Scientist: The target is aralkylamine N-acetyltransferase from Galerucinae: MTSPTEKSYKIRDATKADRDAIVEFLRISFFRDEPLNAFLELVTEENPTCETLEEFTVGHIPNGINLVAIHNDQIVGLILSTPLEKVQEEQYDCKNEKYNKLVRLLDYAAKHADPFVIYPSSTKGISVQVISVRKDFTGRGLAVELLQKTCDLAQQQGYDFVEIACTSLYSAKLSEKLNFDLKYSLKYTDYKENGEIVFKPESPHTTLNVYLKKL

The starting minibinder is: RRYTADELESAARFLVASGYDASPLGLDPMSDEFLDRLREAVETGDAAVIARILTPDEYRMVRRFLRMFR

In silico complex, binder last:
Amino acid sequence: MTSPTEKSYKIRDATKADRDAIVEFLRISFFRDEPLNAFLELVTEENPTCETLEEFTVGHIPNGINLVAIHNDQIVGLILSTPLEKVQEEQYDCKNEKYNKLVRLLDYAAKHADPFVIYPSSTKGISVQVISVRKDFTGRGLAVELLQKTCDLAQQQGYDFVEIACTSLYSAKLSEKLNFDLKYSLKYTDYKENGEIVFKPESPHTTLNVYLKKL
Amino acid sequence: RRYTADELESAARFLVASGYDASPLGLDPMSDEFLDRLREAVETGDAAVIARILTPDEYRMVRRFLRMFR
Repeated sequence: MTSPTEKSYKIRDATKADRDAIVEFLRISFFRDEPLNAFLELVTEENPTCETLEEFTVGHIPNGINLVAIHNDQIVGLILSTPLEKVQEEQYDCKNEKYNKLVRLLDYAAKHADPFVIYPSSTKGISVQVISVRKDFTGRGLAVELLQKTCDLAQQQGYDFVEIACTSLYSAKLSEKLNFDLKYSLKYTDYKENGEIVFKPESPHTTLNVYLKKL
Repeated sequence: RRYTADELESAARFLVASGYDASPLGLDPMSDEFLDRLREAVETGDAAVIARILTPDEYRMVRRFLRMFR
């Protein structure tokens, strides 16, 4: 059993000053290890940065709900989320074609699980973009704590729902544990562009699952 | 919608990270002059203002990014 002071952490709001530390944390975790990022090889050990992914992921901070867990002045876990409002879809086409593929999949899923169609009286939600915990801090309920606190803050701040597009079995299980409702499930082998399967992430990640929780 | 200076700076960084090239303008995309033009484009939606600095694709990209500040 680890002593409280050896592995304790404190959760606080992320600020603009945290953006660089968050990017550094994500370069060795979520950006490499998330099943779709890993499949696309958006970052690798040999090429560890993807500026487009980095700016889209942290550029909103502190807007939305963003939490960091701090141990010995280091980030050991985080959750990043952005506001989601009823707006018309806008195409995305940047120079990084791997990133374009990711965005197209997420847009496809969003069309099939549009929270404003599912909850027609809603006007604003929170979309969780990233949940990541440093490996040596896993198994302590930190991810559960981060997601629960995000839901609590979202309710406090008057958001109508929380949304998570879960690309992995692990984030799907986390969403189920916190009583999110599964609204859309897409097998990666069913997602095709020009007749060809686009994503073949590693086992056990076979489906993209969109979860919603009405607040 | 009005945007803060921080929001416009973030949008400019996103444009550059996504391949935006300000060389034809002779401006640093992080300069106050560029950020003022970007502000006018995204706050007014005026096609002539937009076209001076952004292609239609680039404008859609920055609009999508700025939705995260809603």

All structures and binding outcomes here are computed, with no experiments behind them. What does A17L/R64M do to the binder?

Colleague: Predicted affinity falls, and the variant cannot be placed reliably. Originally, A17 in helix 1 sits against target E51 and E55, while R64 in helix 4 forms a salt bridge with target D107. Leucine may crowd its site, and methionine lacks the charge for that bridge.

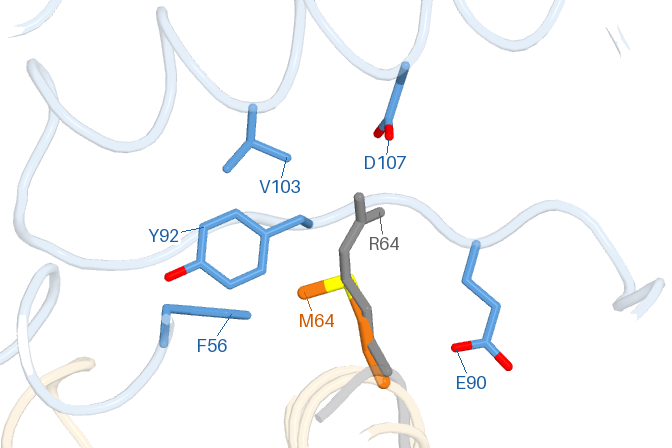
R64M near target Y92 and D107, with the old side chain gray, the new one orange and target residues blue. Dashes in these pictures mark polar contacts in a single prediction; the text counts only contacts that most of the models share.

Scientist: What about A48E/P56E/M68R?

Colleague: A large predicted gain makes this the reference, our running best. Like methionine, binder R68 touches target F56 and T82, but it adds a hydrogen bond to the F56 backbone while giving up target H60. That bond may help, although the glutamates, which make no lasting target contact, could also contribute.

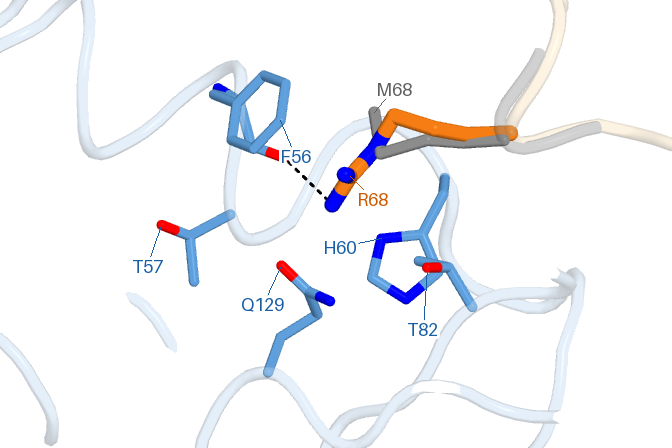
M68R beside target F56, H60 and T82.

Scientist: How does E9Q/R64L fare on that background?

Colleague: It is predicted to bind far worse. Binder position 9 only grazes target K16 either way. Leucine at 64 still meets target Y92 but loses the salt bridges to target E89 and D107, suggesting that packing alone is insufficient in this acidic patch.

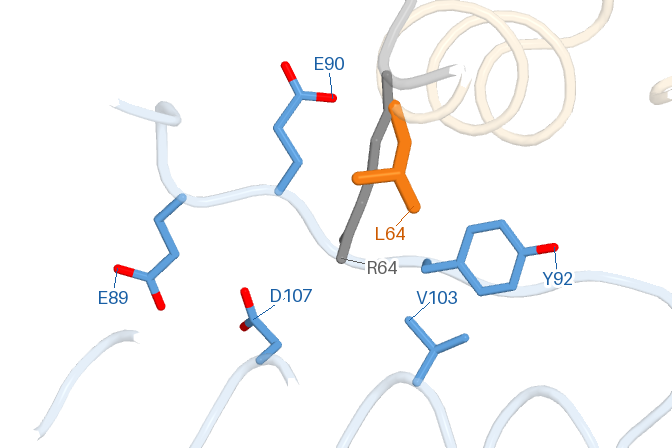
R64L among target E89, Y92 and D107.

Scientist: And F14Y/F65H?

Colleague: Predicted affinity falls sharply. Both binder phenylalanines, from helices 1 and 4, rest against target F56. Tyrosine keeps that contact and adds hydrogen bonds to target Y92 and Y99, whereas histidine loses it. The new bonds may not compensate for poorer hydrophobic packing.

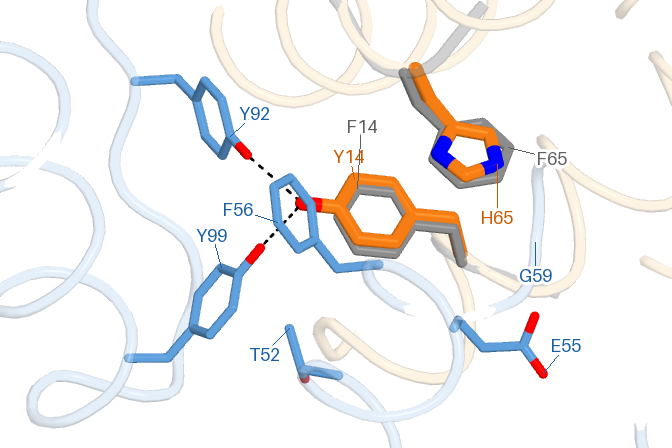
F14Y/F65H around target F56, Y92 and Y99.

Scientist: What happens with D57N/M61L in helix 4?

Colleague: Predicted affinity rises, and both mutations join the reference. Aspartate only brushes the target, while asparagine lies against target Y92 and hydrogen-bonds to the backbone of target D93. Removing a negative charge beside an acid plausibly helps. Leucine preserves methionine's contact with target Y92, and its share cannot be separated.

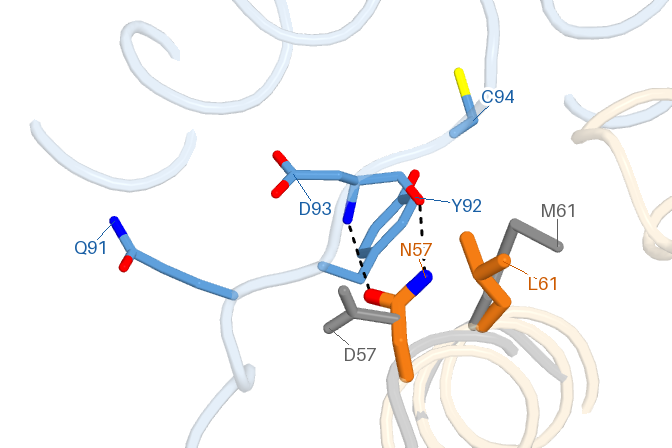
D57N/M61L beside target Y92 and D93.

Scientist: Does L61F/R67P/F69I change things?

Colleague: By the model, it is much less likely to bind, and its placement is uncertain. In the reference, binder L61 meets target Y92, R67 pairs with target E89, and F69 touches target H60. Proline removes a charge and may distort helix 4, though either other mutation could matter.

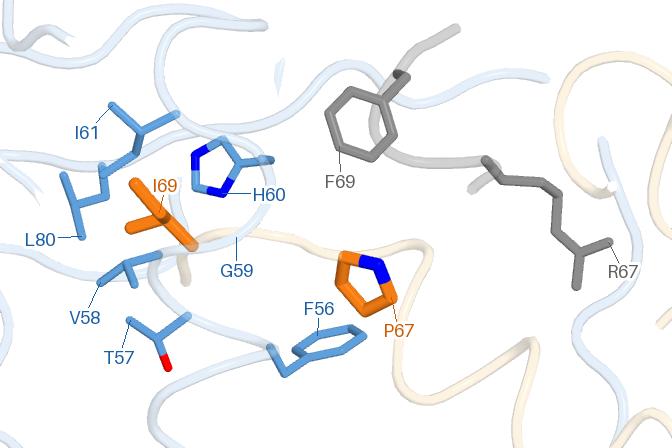
R67P and F69I overlaid on the reference pose, with target F56, G59 and H60.

Scientist: What about R60K/L61F/R64E?

Colleague: It brings a large predicted loss, with no dependable binding arrangement. Glutamate at binder position 64 would face target E89 and D107, probably turning attraction into repulsion. Binder R60's hydrogen bond to the target Q91 backbone is also at stake.

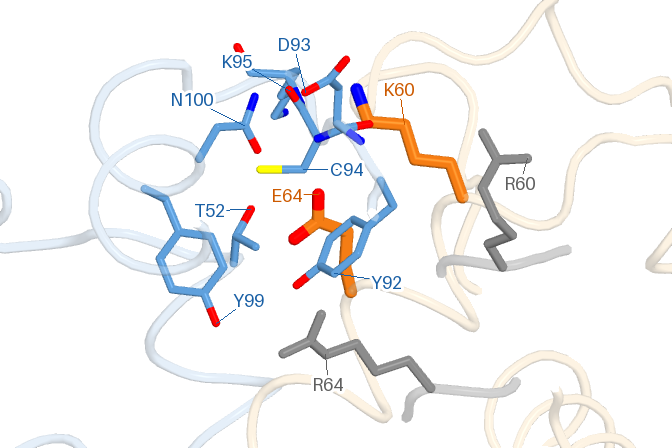
R60K and R64E overlaid on the reference pose, with target Y92, D93 and K95.

Scientist: And R13D/R63A/R67L?

Colleague: This is expected to be a much weaker binder, and no convincing complex emerges. The three binder arginines sit near target E55, E90 and E89, respectively. Removing them and adding an acid likely spoils the charge match.

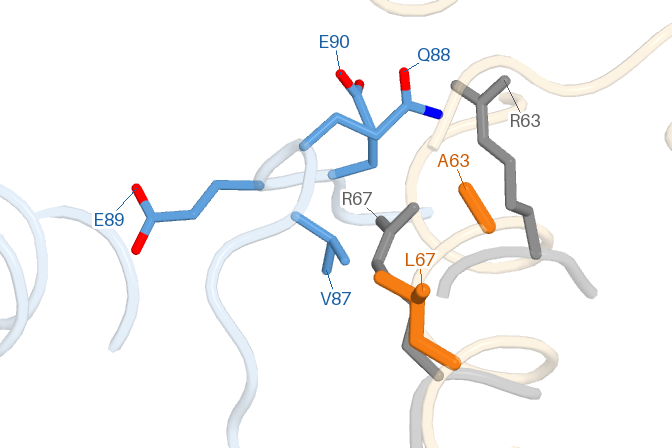
R63A and R67L near target V87, E89 and E90.

Scientist: How does the round with S18Y/F65N go?

Colleague: Predicted affinity drops steeply, leaving the pose unresolved. Binder S18 fits closely against target C94 and K95, where tyrosine may be too bulky. Asparagine at 65 removes a ring that covers target F56 and G59.

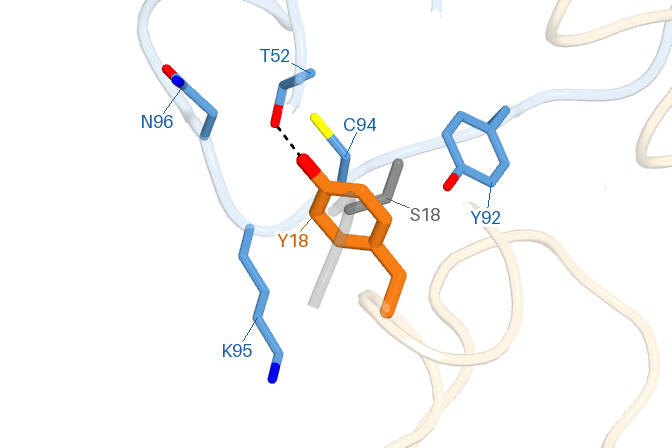
S18Y near target C94 and K95.

Scientist: What does M30Q/Y59F do?

Colleague: It is predicted to bind better and becomes the reference. Neither binder position, 30 in a loop or 59 in helix 4, touches the target consistently before or after. Binder F14 picks up contact with target Y92, but the contacts offer no clear explanation.

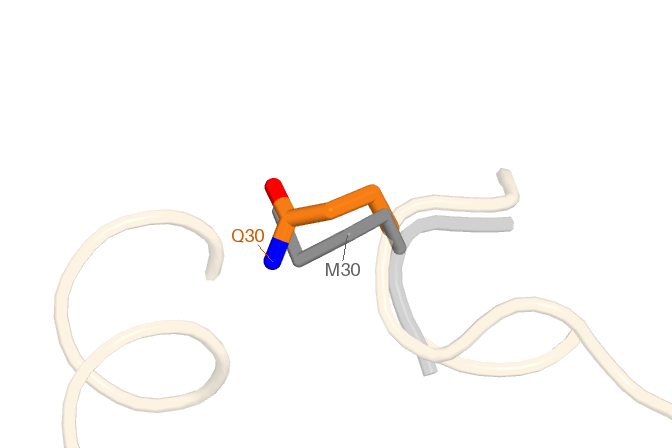
M30Q, with no target residue close enough to draw.

Scientist: From there, what about F59K/R68S?

Colleague: The predicted loss is large. Serine at 68 retains contact with target T82 but loses arginine's packing and hydrogen bond with target F56, presumably through insufficient reach. Lysine at 59 makes no stable target contact, though it could affect the binder's fold.

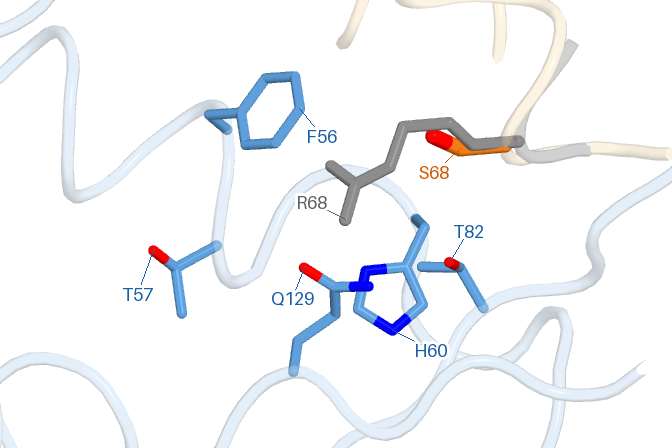
R68S near target F56 and T82.

Scientist: And S10T/R13K in helix 1?

Colleague: It is predicted to bind worse. Binder S10 hydrogen-bonds to target R19 and the target G59 backbone, while threonine merely skims them. Lysine at 13 still touches target E55 but loses the salt bridge. Similar chemistry evidently need not preserve bonding geometry.

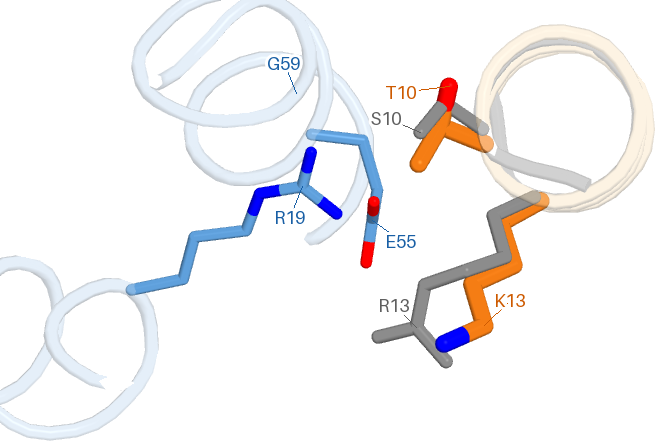
S10T/R13K beside target R19, E55 and G59.

Scientist: How about A17S/S18N?

Colleague: Predicted affinity falls a long way, yet local contacts change little. Serine keeps alanine's partners, and asparagine still touches target C94 and bonds to the target K95 backbone. Elsewhere, binder N57 loses contact with target Y92, but the size of the loss remains unexplained.

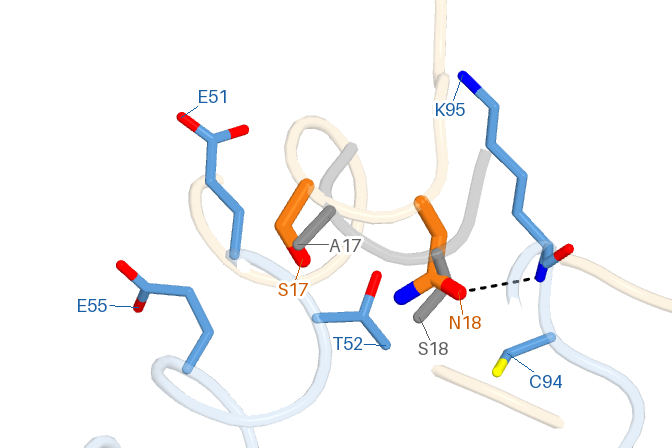
A17S/S18N near target E51, E55, C94 and K95.

Scientist: What comes of R13K/A17G?

Colleague: The model makes it far less likely to bind. Lysine again lacks the salt bridge to target E55. Glycine keeps the backbone hydrogen bond to target T52 but loses packing against target E51 and E55, and may also loosen helix 1.

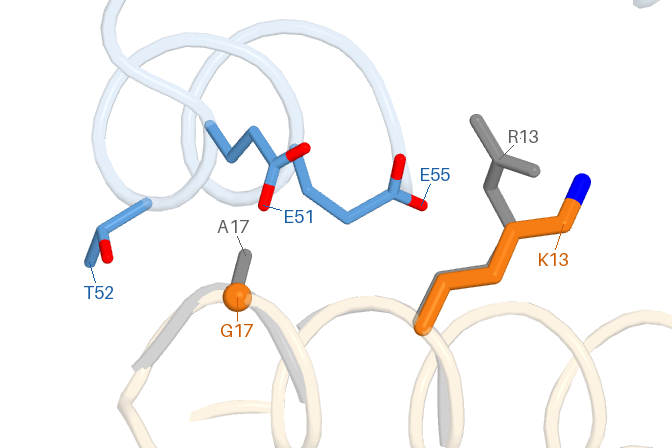
R13K/A17G beside target E51, T52 and E55.

Scientist: And N57S/R68F?

Colleague: It is predicted to bind much worse, in a shifted pose. Serine at 57 loses contact with target Y92 and D93. Phenylalanine at 68 cannot donate arginine's hydrogen bond to target F56 and sits against target Y92 instead, so two anchors appear to be disrupted.

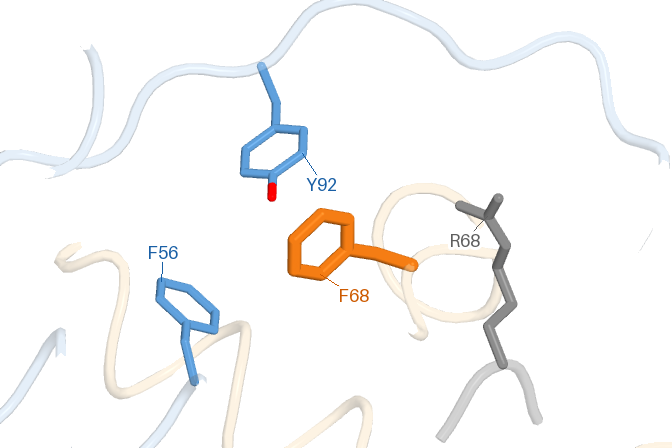
R68F with target F56 and Y92, the old binder overlaid on the new pose.

Scientist: What does F65L/R70K give?

Colleague: A large predicted loss. Lysine at the binder's tail preserves the salt bridge to target E85. Leucine at 65 still meets target F56 but no longer target G59, hinting that a flat ring covers this surface better.

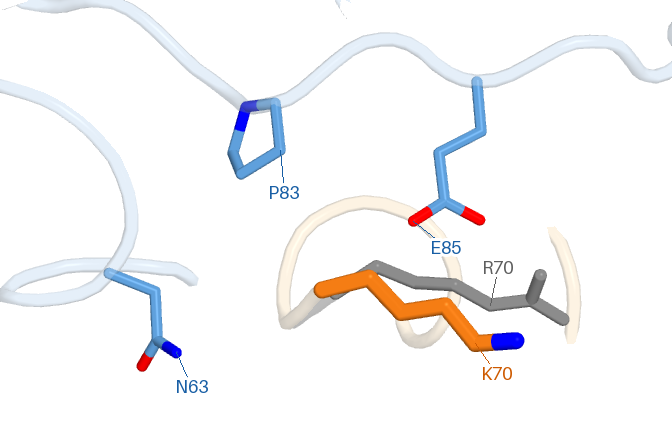
R70K near target N63, P83 and E85.

Scientist: How does F14I/R63M/F69Q compare?

Colleague: It is expected to be a far weaker binder, and it sits differently. Isoleucine at 14 keeps target F56 but trades target E55 and Y92 for G59. Methionine loses the salt bridge to target E90, and glutamine leaves target H60. Any of these could contribute.

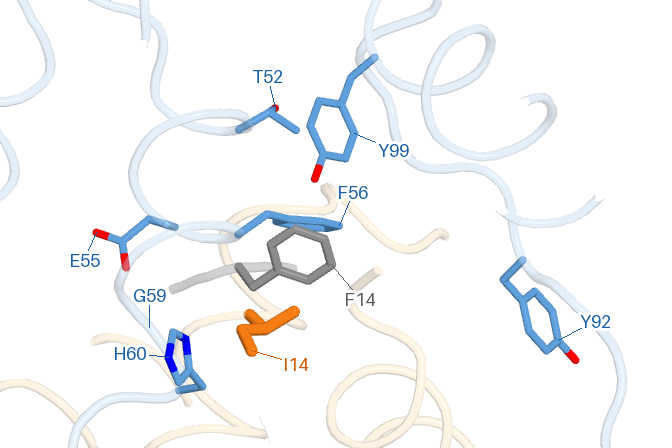
F14I among target E55, F56, G59 and Y92.

Scientist: And A17T/N57K?

Colleague: Predicted affinity falls markedly. Threonine at 17 loses the backbone hydrogen bond to target T52 and contact with target E55. Lysine at 57 gains a salt bridge to target D93 but gives up asparagine's hydrogen bond and packing against target Y92. An added charge pair apparently cannot offset these changes.

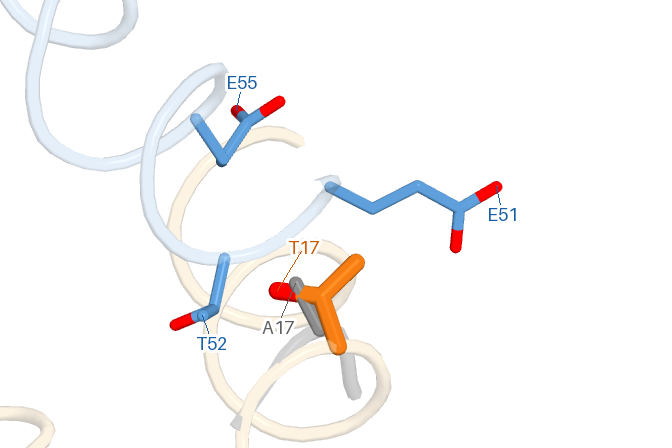
A17T beside target E51, T52 and E55.

Scientist: Which design is best overall?

Colleague: The one carrying M30Q/A48E/P56E/D57N/Y59F/M61L/M68R, which has a confidently modelled interface and is predicted to bind far better than the start: RRYTADELESAARFLVASGYDASPLGLDPQSDEFLDRLREAVETGDAEVIARILTENEFRLVRRFLRRFR

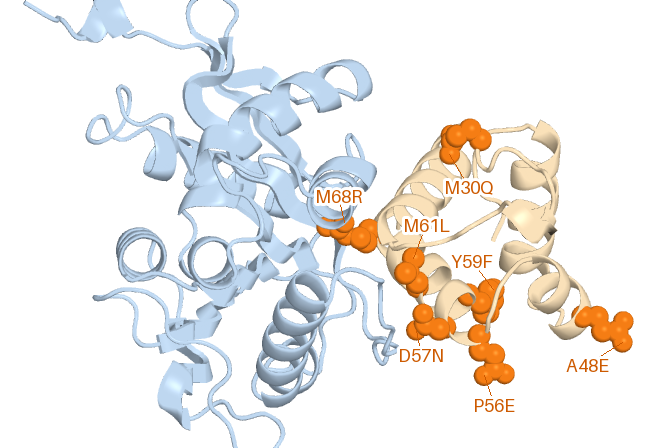
The final complex, with the target pale blue, the binder pale orange and side chains that differ from the start as orange spheres.

Scientist: So what does this target want from a binder?

Colleague: The predictions favor an aromatic center, with binder F14 and F65 against target F56, flanked by L61 on target Y92 and F69 on target H60. Around it they favor arginines: binder R13 for target E55, R64 for target E89 and D107, R63 and R67 for the target's acidic loop, and R68 reaching the target F56 backbone. Helix 1 does best with small residues at S10, A17 and S18, while neutral N57 suits the backbone of target D93.

The predictions disfavor stripping those positive charges, replacing the central phenylalanines, resizing the small residues or putting proline late in helix 4. Because every round combines mutations, each preference for a single position remains an inference.